The target is a DUF4242 domain-containing protein from Halodesulfurarchaeum: MVLATQHVPGELLMARIITMRYSETGRLPDATQEQLEELQANVVETVSNYDDVEFKGTFANDEGMGICEWEAPDVATVEQIYEESGAAEMAPSDEIIEVQQVLPLE

The starting binder is an antibody Fv: VH: EVKLEESGGGLVQAGGSMKLSCVASGFKFSNYFMNWVRQSPEKGLEWVAEIESKFFNYATHYAESVKGRFSISRDDSRSTVYLQMNNLRAEDTGIYYCTRDRRQGGIRLDYWGQGTSVTVSS VL: DIVLTQSPASLAVSPGQRATISCRPSESVTDGRLSYLNWFQQKPGQPPKLLIYAASRLYSGVPARFTGSGSGTDFSLNIHPMEEDDIAMYFCQQSKGNVYTFGGGTKLEIK

Predicted structure:
């Protein structure tokens, strides 16, 4: 009896990553349009150095509570982007988690 | 490698003035909030002042015990944060640390300098 | 201001055993799932060093024998197994809002 492990060659492993913003520190700051433009420019520039990352958007209510959505290999990659872009200081978040699509069903 | 080095402490008479400096290296200084925290045997660790990053227009915050007497400032081109201390009192005696505020994921005050000693004589 | 009451003021623990230090804020330092409560270690002649942030998150490079827990107004730092290198002062600190405060400290010794 022979057991073989198969890899899926050539497939880029990407996950859906969510940053969560719920605490006073982690909510989006009350930022001017100019501040948001600077933040976005820094994130876009940083992401451009990665083949396997897509920033999908930041969604927040009027209190700054919400999420950022990413496609990336893992949580650590998104954490690195936060550090490299300066987002860790400009718009710190509370948690970064990997999630899977539950709905809609395939 | 992250480094923070305070200087400018020493002996000063009550009512006098002193300016502390903290030179930073090994990180993008302009992206970080910077803080002063002091320590004495009588009061333990006591936060003194904070200055926010360039992104937040260098906003400042002070402990009530130092408001109106102390002023925090920074020079990003020199990677340096300052604490101007005026009208000093005996209660201001202690070791003054500069420390950076990481902020991401709830991290606070994740690197500290070695401190500079301030003695206010009466 | 939020007052942080640490207990005990002094603690002696045999090597290999468990040390537990308590921190009780005068009001809640928790906002949603995030607790603005940190733990610092300070050895003689050195500045404080961050061990635990957000009540239970281990700072980079800190040994896994340090664990933090709690929420609201009741927090603890646990060290297991206790090692000689862990002899130090330990401080809790809260960072809710714009005013930061520290606990009075706990001296931890080997015994």

Binder residues carry H: or L: for the heavy or light chain, each numbered sequentially; target residues have no prefix. The site is acidic. The heavy chain covers Glu83 and the stretch from Ala88 to Ser93, and sets aromatic rings against Pro29, Gln35, Glu38 and Met90. The light chain meets the Tyr22 to Thr25 loop, Asp94 and Glu95.

All structures and effects come from comparing computed models, not from measurement. Each variant is judged against the reference, the best design so far.

## Variant 1: H:N31Y + H:Q104E

H:Asn31 rests against Glu89, while H:Gln104 touches Tyr82 and Ala88 and hydrogen-bonds to Ser93. The pair of swaps is predicted to be neutral, and the reference stands. H:Tyr31 spreads across Gly86, Glu89 and Met90, and H:Glu104 keeps the Ser93 bonds but leaves Tyr82. Both swaps may be harmless, or their effects may cancel.

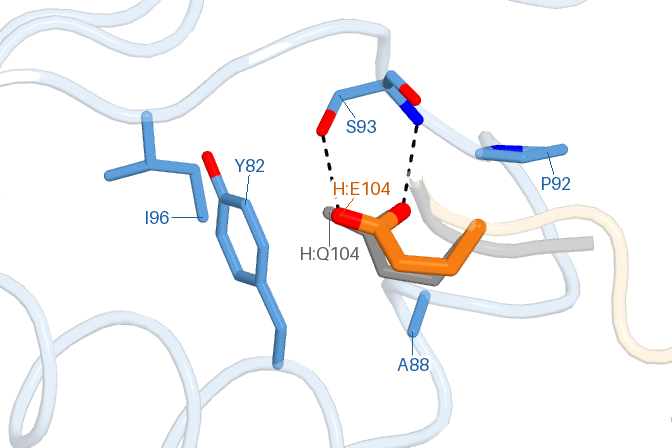
H:Q104E beside Tyr82, Ala88, Pro92, Ser93 and Ile96, with the old side chain gray, the new one orange and target residues blue. Throughout, dashed lines are the polar contacts of just the one model drawn; the text follows the consensus of the predictions, so the two can differ.

## Variant 2: H:R102K + H:R103I

In CDR-H3, H:Arg102 forms a salt bridge with Glu83. H:Arg103 forms another with Glu89, bonds to its backbone and lies against Pro92. Computed binding goes down sharply. The model cannot place this variant reliably, so its contacts are unknown. Isoleucine cannot make arginine's polar bonds, a plausible cause, though the swaps are not separated here.

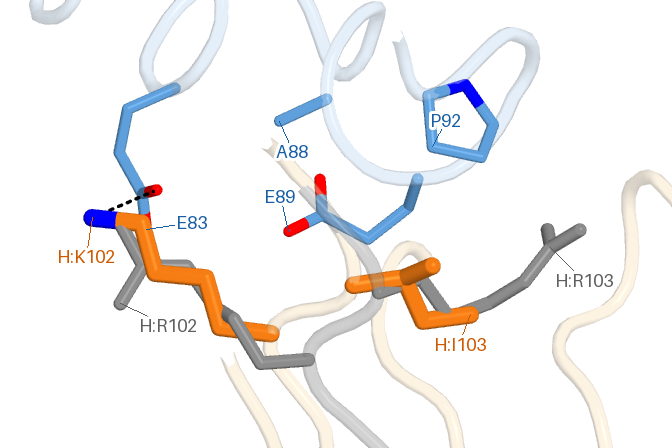
H:R102K and H:R103I with target Glu83, Ala88, Glu89 and Pro92.

## Variant 3: H:F55Y + H:R108L

H:Phe55 in CDR-H2 sits among Gln35, Glu38 and Met90, its backbone bonded to Gln35; H:Arg108 only grazes Thr25. The variant comes out far behind in the prediction, with no trustworthy binding mode. The added hydroxyl may fit poorly, or losing the arginine may disturb CDR-H3.

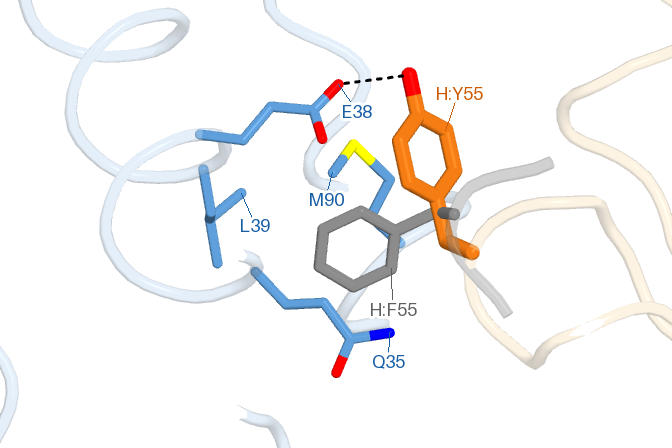
H:F55Y among target Gln35, Glu38, Leu39 and Met90.

## Variant 4: H:R102K + H:I107E

H:Arg102 pairs with Glu83, and H:Ile107 has no lasting target contact. Together the swaps are predicted to be beneficial, and both enter the reference. H:Lys102 loses the salt bridge and merely brushes Glu89, while H:Glu107 finds no steady partner. Nearby, the H:Arg103 backbone gains a bond to Glu89 as H:Asn31 loosens from it. These contacts do not clearly explain the gain, but lysine's acceptance here points to H:R103I as the likelier problem in variant 2.

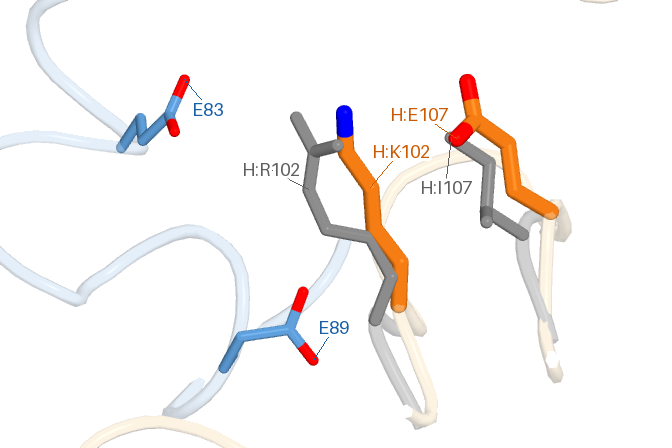
H:R102K and H:I107E with target Glu83 and Glu89.

## Variant 5: H:S30D + H:Q104E

H:Ser30 makes no consistent contact; H:Gln104 lies on Ala88 and Ser93, bonding to the serine's side chain and backbone. This variant is expected to be a weaker binder. H:Glu104 keeps those contacts and H:Asp30 adds none. Despite some gains elsewhere, the H:Arg103 backbone bond to Glu89 and the L:Arg57 salt bridge to Glu95 disappear. Extra negative charge probably sits badly against an acidic surface.

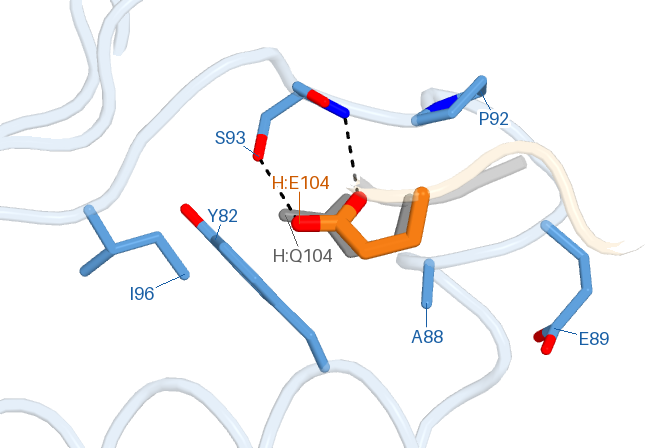
H:Q104E near target Tyr82, Ala88, Glu89, Pro92, Ser93 and Ile96.

## Variant 6: H:Q104E

The glutamine on Ala88 and Ser93 now changes alone. The swap is predicted to diminish binding. Glutamate makes the same contacts and has nearly the same shape, so its charge is the likely cost. In variant 1, H:Tyr31 or the different CDR-H3 background may have masked that penalty.

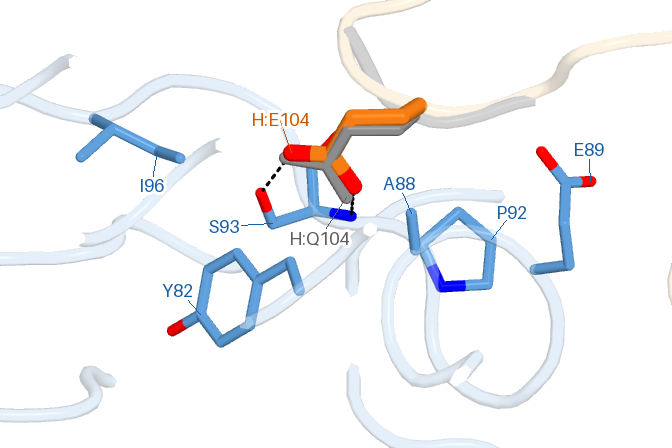
H:Q104E with target Tyr82, Ala88, Glu89, Pro92, Ser93 and Ile96.

## Variant 7: H:R103H + L:G97H

H:Arg103 hydrogen-bonds with Glu89 and leans on Pro92, whereas L:Gly97 has no regular partner. The prediction puts this variant behind the reference. H:His103 still touches Pro92 and bonds to Glu89, but no longer to its backbone; L:His97 skims Glu24. Histidine may lack the reach for that backbone bond, although replacing a flexible glycine could also contribute.

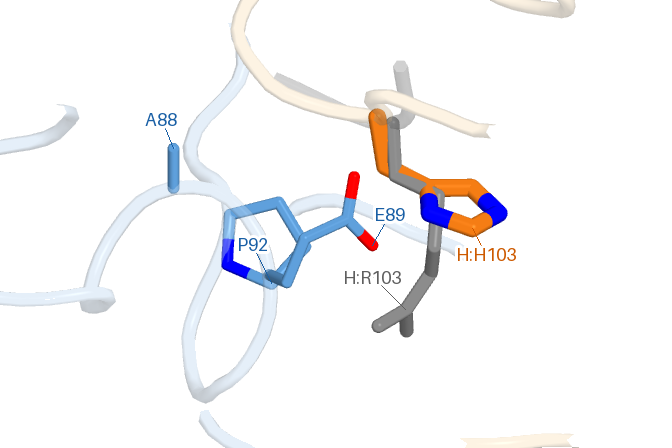
H:R103H beside target Ala88, Glu89 and Pro92.

## Variant 8: H:Q104R

Arginine replaces the glutamine that touches Ala88 and bonds to Ser93. The swap is predicted to be strongly deleterious, and no dependable complex emerges. Positive charge alone is apparently not enough on this acidic target. With glutamate also disfavored, the position seems to prefer a neutral side chain of glutamine's size.

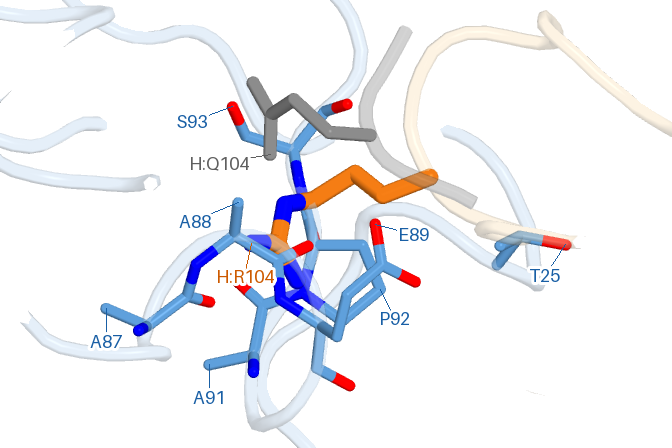
H:Q104R laid onto the reference pose, near target Thr25, Ala88, Glu89, Pro92 and Ser93.

## Variant 9: H:Q104L + L:Y36I

H:Gln104 bonds to Ser93, and L:Tyr36 in CDR-L1 bonds to Ser23 and the backbones of Glu24 and Thr25. Computed binding falls steeply, and the binder's placement becomes uncertain. Neither aliphatic side chain can form hydrogen bonds, so polar anchors are probably lost on both chains. Either swap could dominate.

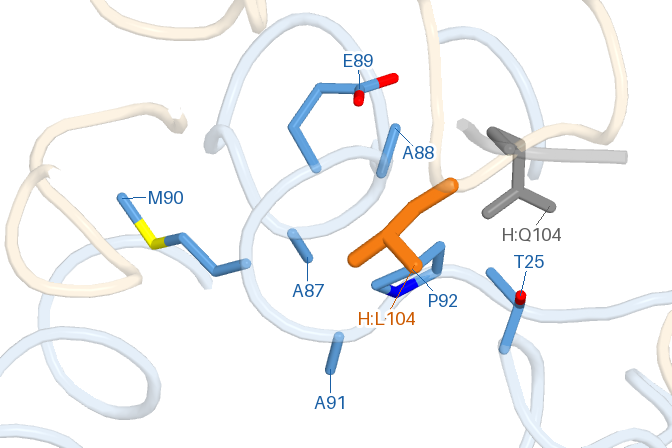
H:Q104L overlaid on the reference pose, with target Thr25, Ala88, Glu89, Met90 and Pro92.

## Variant 10: L:R57N + L:G97Q

L:Arg57 in CDR-L2 bonds to the Asp94 backbone and pairs with Glu95; L:Gly97 holds no stable contact. A much weaker binder is expected. Neither new residue engages the target steadily. H:Phe55 also loses Glu38, and the H:Arg103 backbone its bond to Glu89. Removing a long cation from this acidic edge is the likeliest cause, though both variants that replace L:Gly97 fall behind.

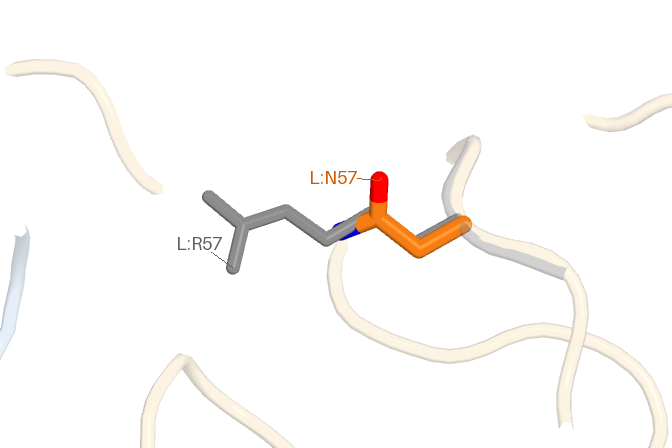
L:R57N with the old binder laid onto the new pose and no target residue near enough to draw.

## Variant 11: H:F55M + L:Y36H

H:Phe55 nestles against Gln35, Glu38 and Met90, while L:Tyr36 bonds along Ser23 to Thr25. The pair is predicted to diminish binding greatly, leaving no reliable structure to inspect. Methionine lacks the flat ring, and histidine may fall short of where the tyrosine hydroxyl reaches. Neither explanation is tested alone.

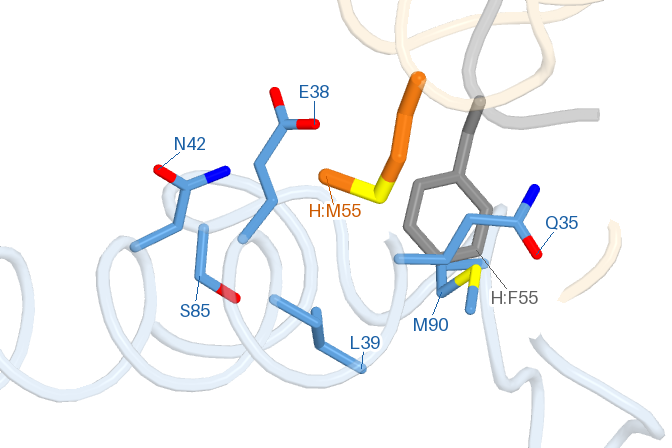
H:F55M among target Gln35, Glu38, Leu39, Asn42, Ser85 and Met90.

## Variant 12: H:D101L + L:L34I

H:Asp101 lies at the fringe of Glu89, and L:Leu34 covers Tyr22 and Ser23. This variant comes out ahead in the prediction and becomes the reference. H:Leu101 remains marginal, and L:Ile34 keeps only Tyr22. However, H:Lys102 gains a salt bridge to Glu89, and H:Glu107 settles against Thr25. Removing a carboxylate near Glu89 may ease repulsion and free the lysine, though the light-chain swap could share the credit.

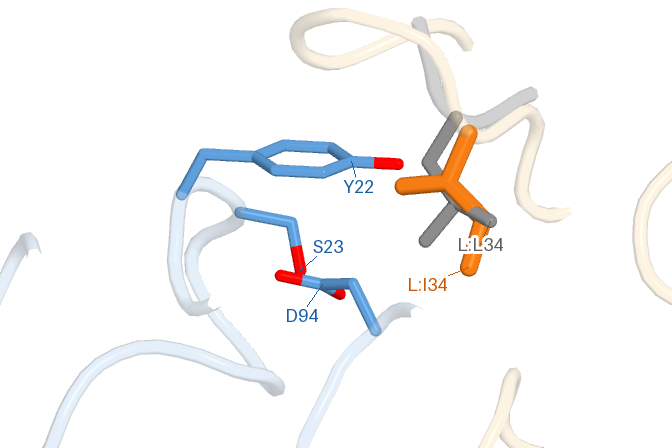
L:L34I beside target Tyr22, Ser23 and Asp94.

## Variant 13: H:N31R

H:Asn31 in CDR-H1 makes only glancing contact with Gly86, Glu89 and Met90. Arginine is predicted to boost binding and is carried forward. It hydrogen-bonds to the Glu84 backbone and rests on Gly86. Its length probably spans a gap that asparagine cannot, and its charge suits the surrounding glutamates.

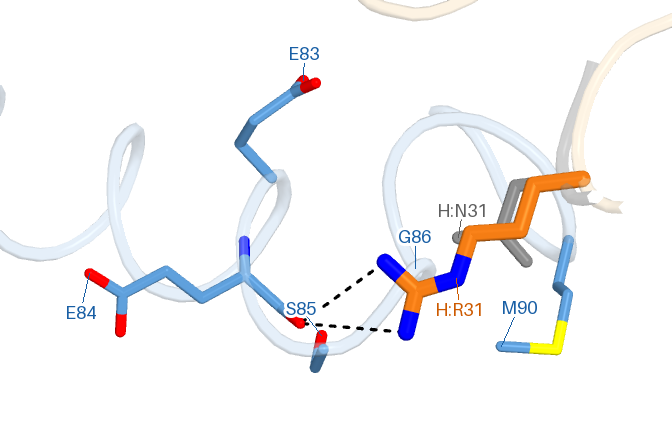
H:N31R with target Glu83, Glu84, Ser85, Gly86 and Met90.

## Variant 14: H:R103V

H:Arg103 lies along Glu89 and Pro92, bonding to Glu89 through both its side chain and its backbone. With valine, computed binding drops a long way. Only the Pro92 contact survives at this position, and neighboring H:Gln104 loses a backbone bond to Ala88. New CDR-H1 contacts do not compensate. Together with the isoleucine and histidine variants, this suggests that arginine's long, polar reach holds the loop in place.

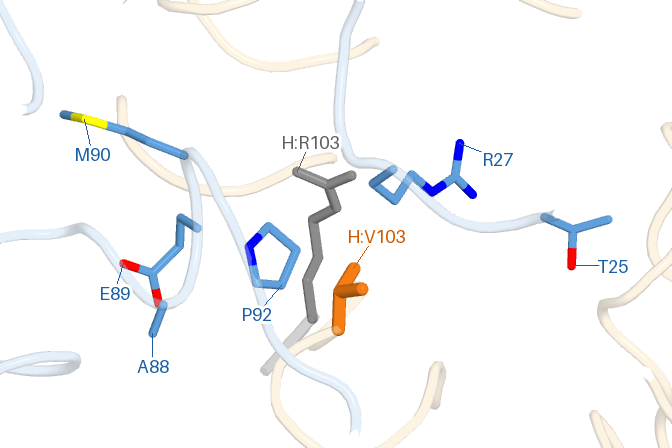
H:R103V near target Thr25, Arg27, Ala88, Glu89, Met90 and Pro92.

## Variant 15: H:F56V

H:Phe56 presses against Pro29 and Met90. The swap is predicted to be highly deleterious, so the reference is unchanged. H:Val56 leaves both residues and only brushes Glu89, while adjacent H:Phe55 loses its packing against Gln35 and Glu38. The large ring probably covers this hydrophobic patch and helps seat its neighbor.

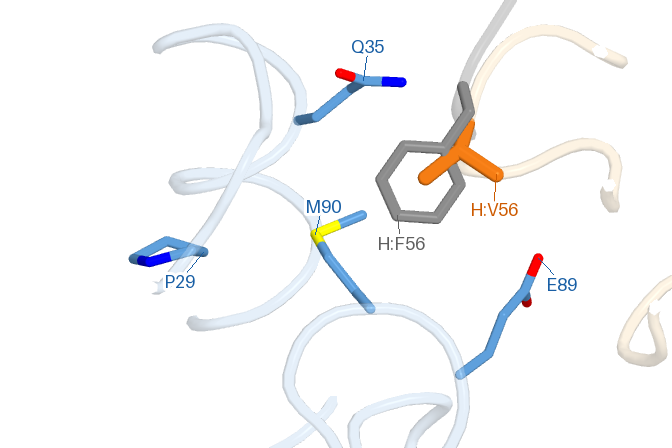
H:F56V with target Pro29, Gln35, Glu89 and Met90.

## The resulting design

The best design is variant 13, which carries H:N31R + H:D101L + H:R102K + H:I107E + L:L34I and is predicted to bind far better than the start: VH: EVKLEESGGGLVQAGGSMKLSCVASGFKFSRYFMNWVRQSPEKGLEWVAEIESKFFNYATHYAESVKGRFSISRDDSRSTVYLQMNNLRAEDTGIYYCTRLKRQGGERLDYWGQGTSVTVSS VL: DIVLTQSPASLAVSPGQRATISCRPSESVTDGRISYLNWFQQKPGQPPKLLIYAASRLYSGVPARFTGSGSGTDFSLNIHPMEEDDIAMYFCQQSKGNVYTFGGGTKLEIK

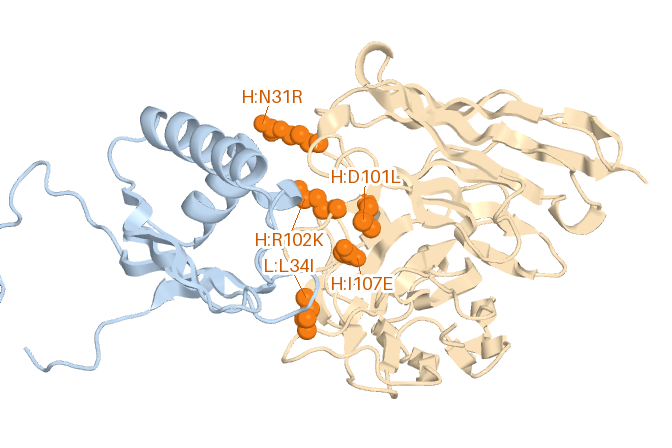
The final complex, with the target pale blue, the binder pale orange and side chains that differ from the start as orange spheres.

The predictions favor arginine at H:103 against Glu89 and Pro92, neutral glutamine at H:104 on Ala88 and Ser93, a large aromatic at H:56 over Pro29 and Met90, and arginine at H:31 reaching the Glu84 backbone. Single swaps support each of these.

Paired swaps suggest, less firmly, keeping H:Phe55 against Gln35, Glu38 and Met90, L:Tyr36 bonded to the Ser23 loop, and L:Arg57 by Asp94. They also favor an uncharged H:101 beside H:Lys102, which bridges Glu83 and Glu89 in the final model.

The predictions disfavor shortening the long or aromatic anchors, removing their hydrogen-bonding groups, and placing either charge at H:104. Charge preferences appear local, since glutamate is accommodated at H:107 beside Thr25. What the models favor overall is long cations where they can reach carboxylates or backbone carbonyls, a neutral amide at Ser93, and aromatic cover around Met90.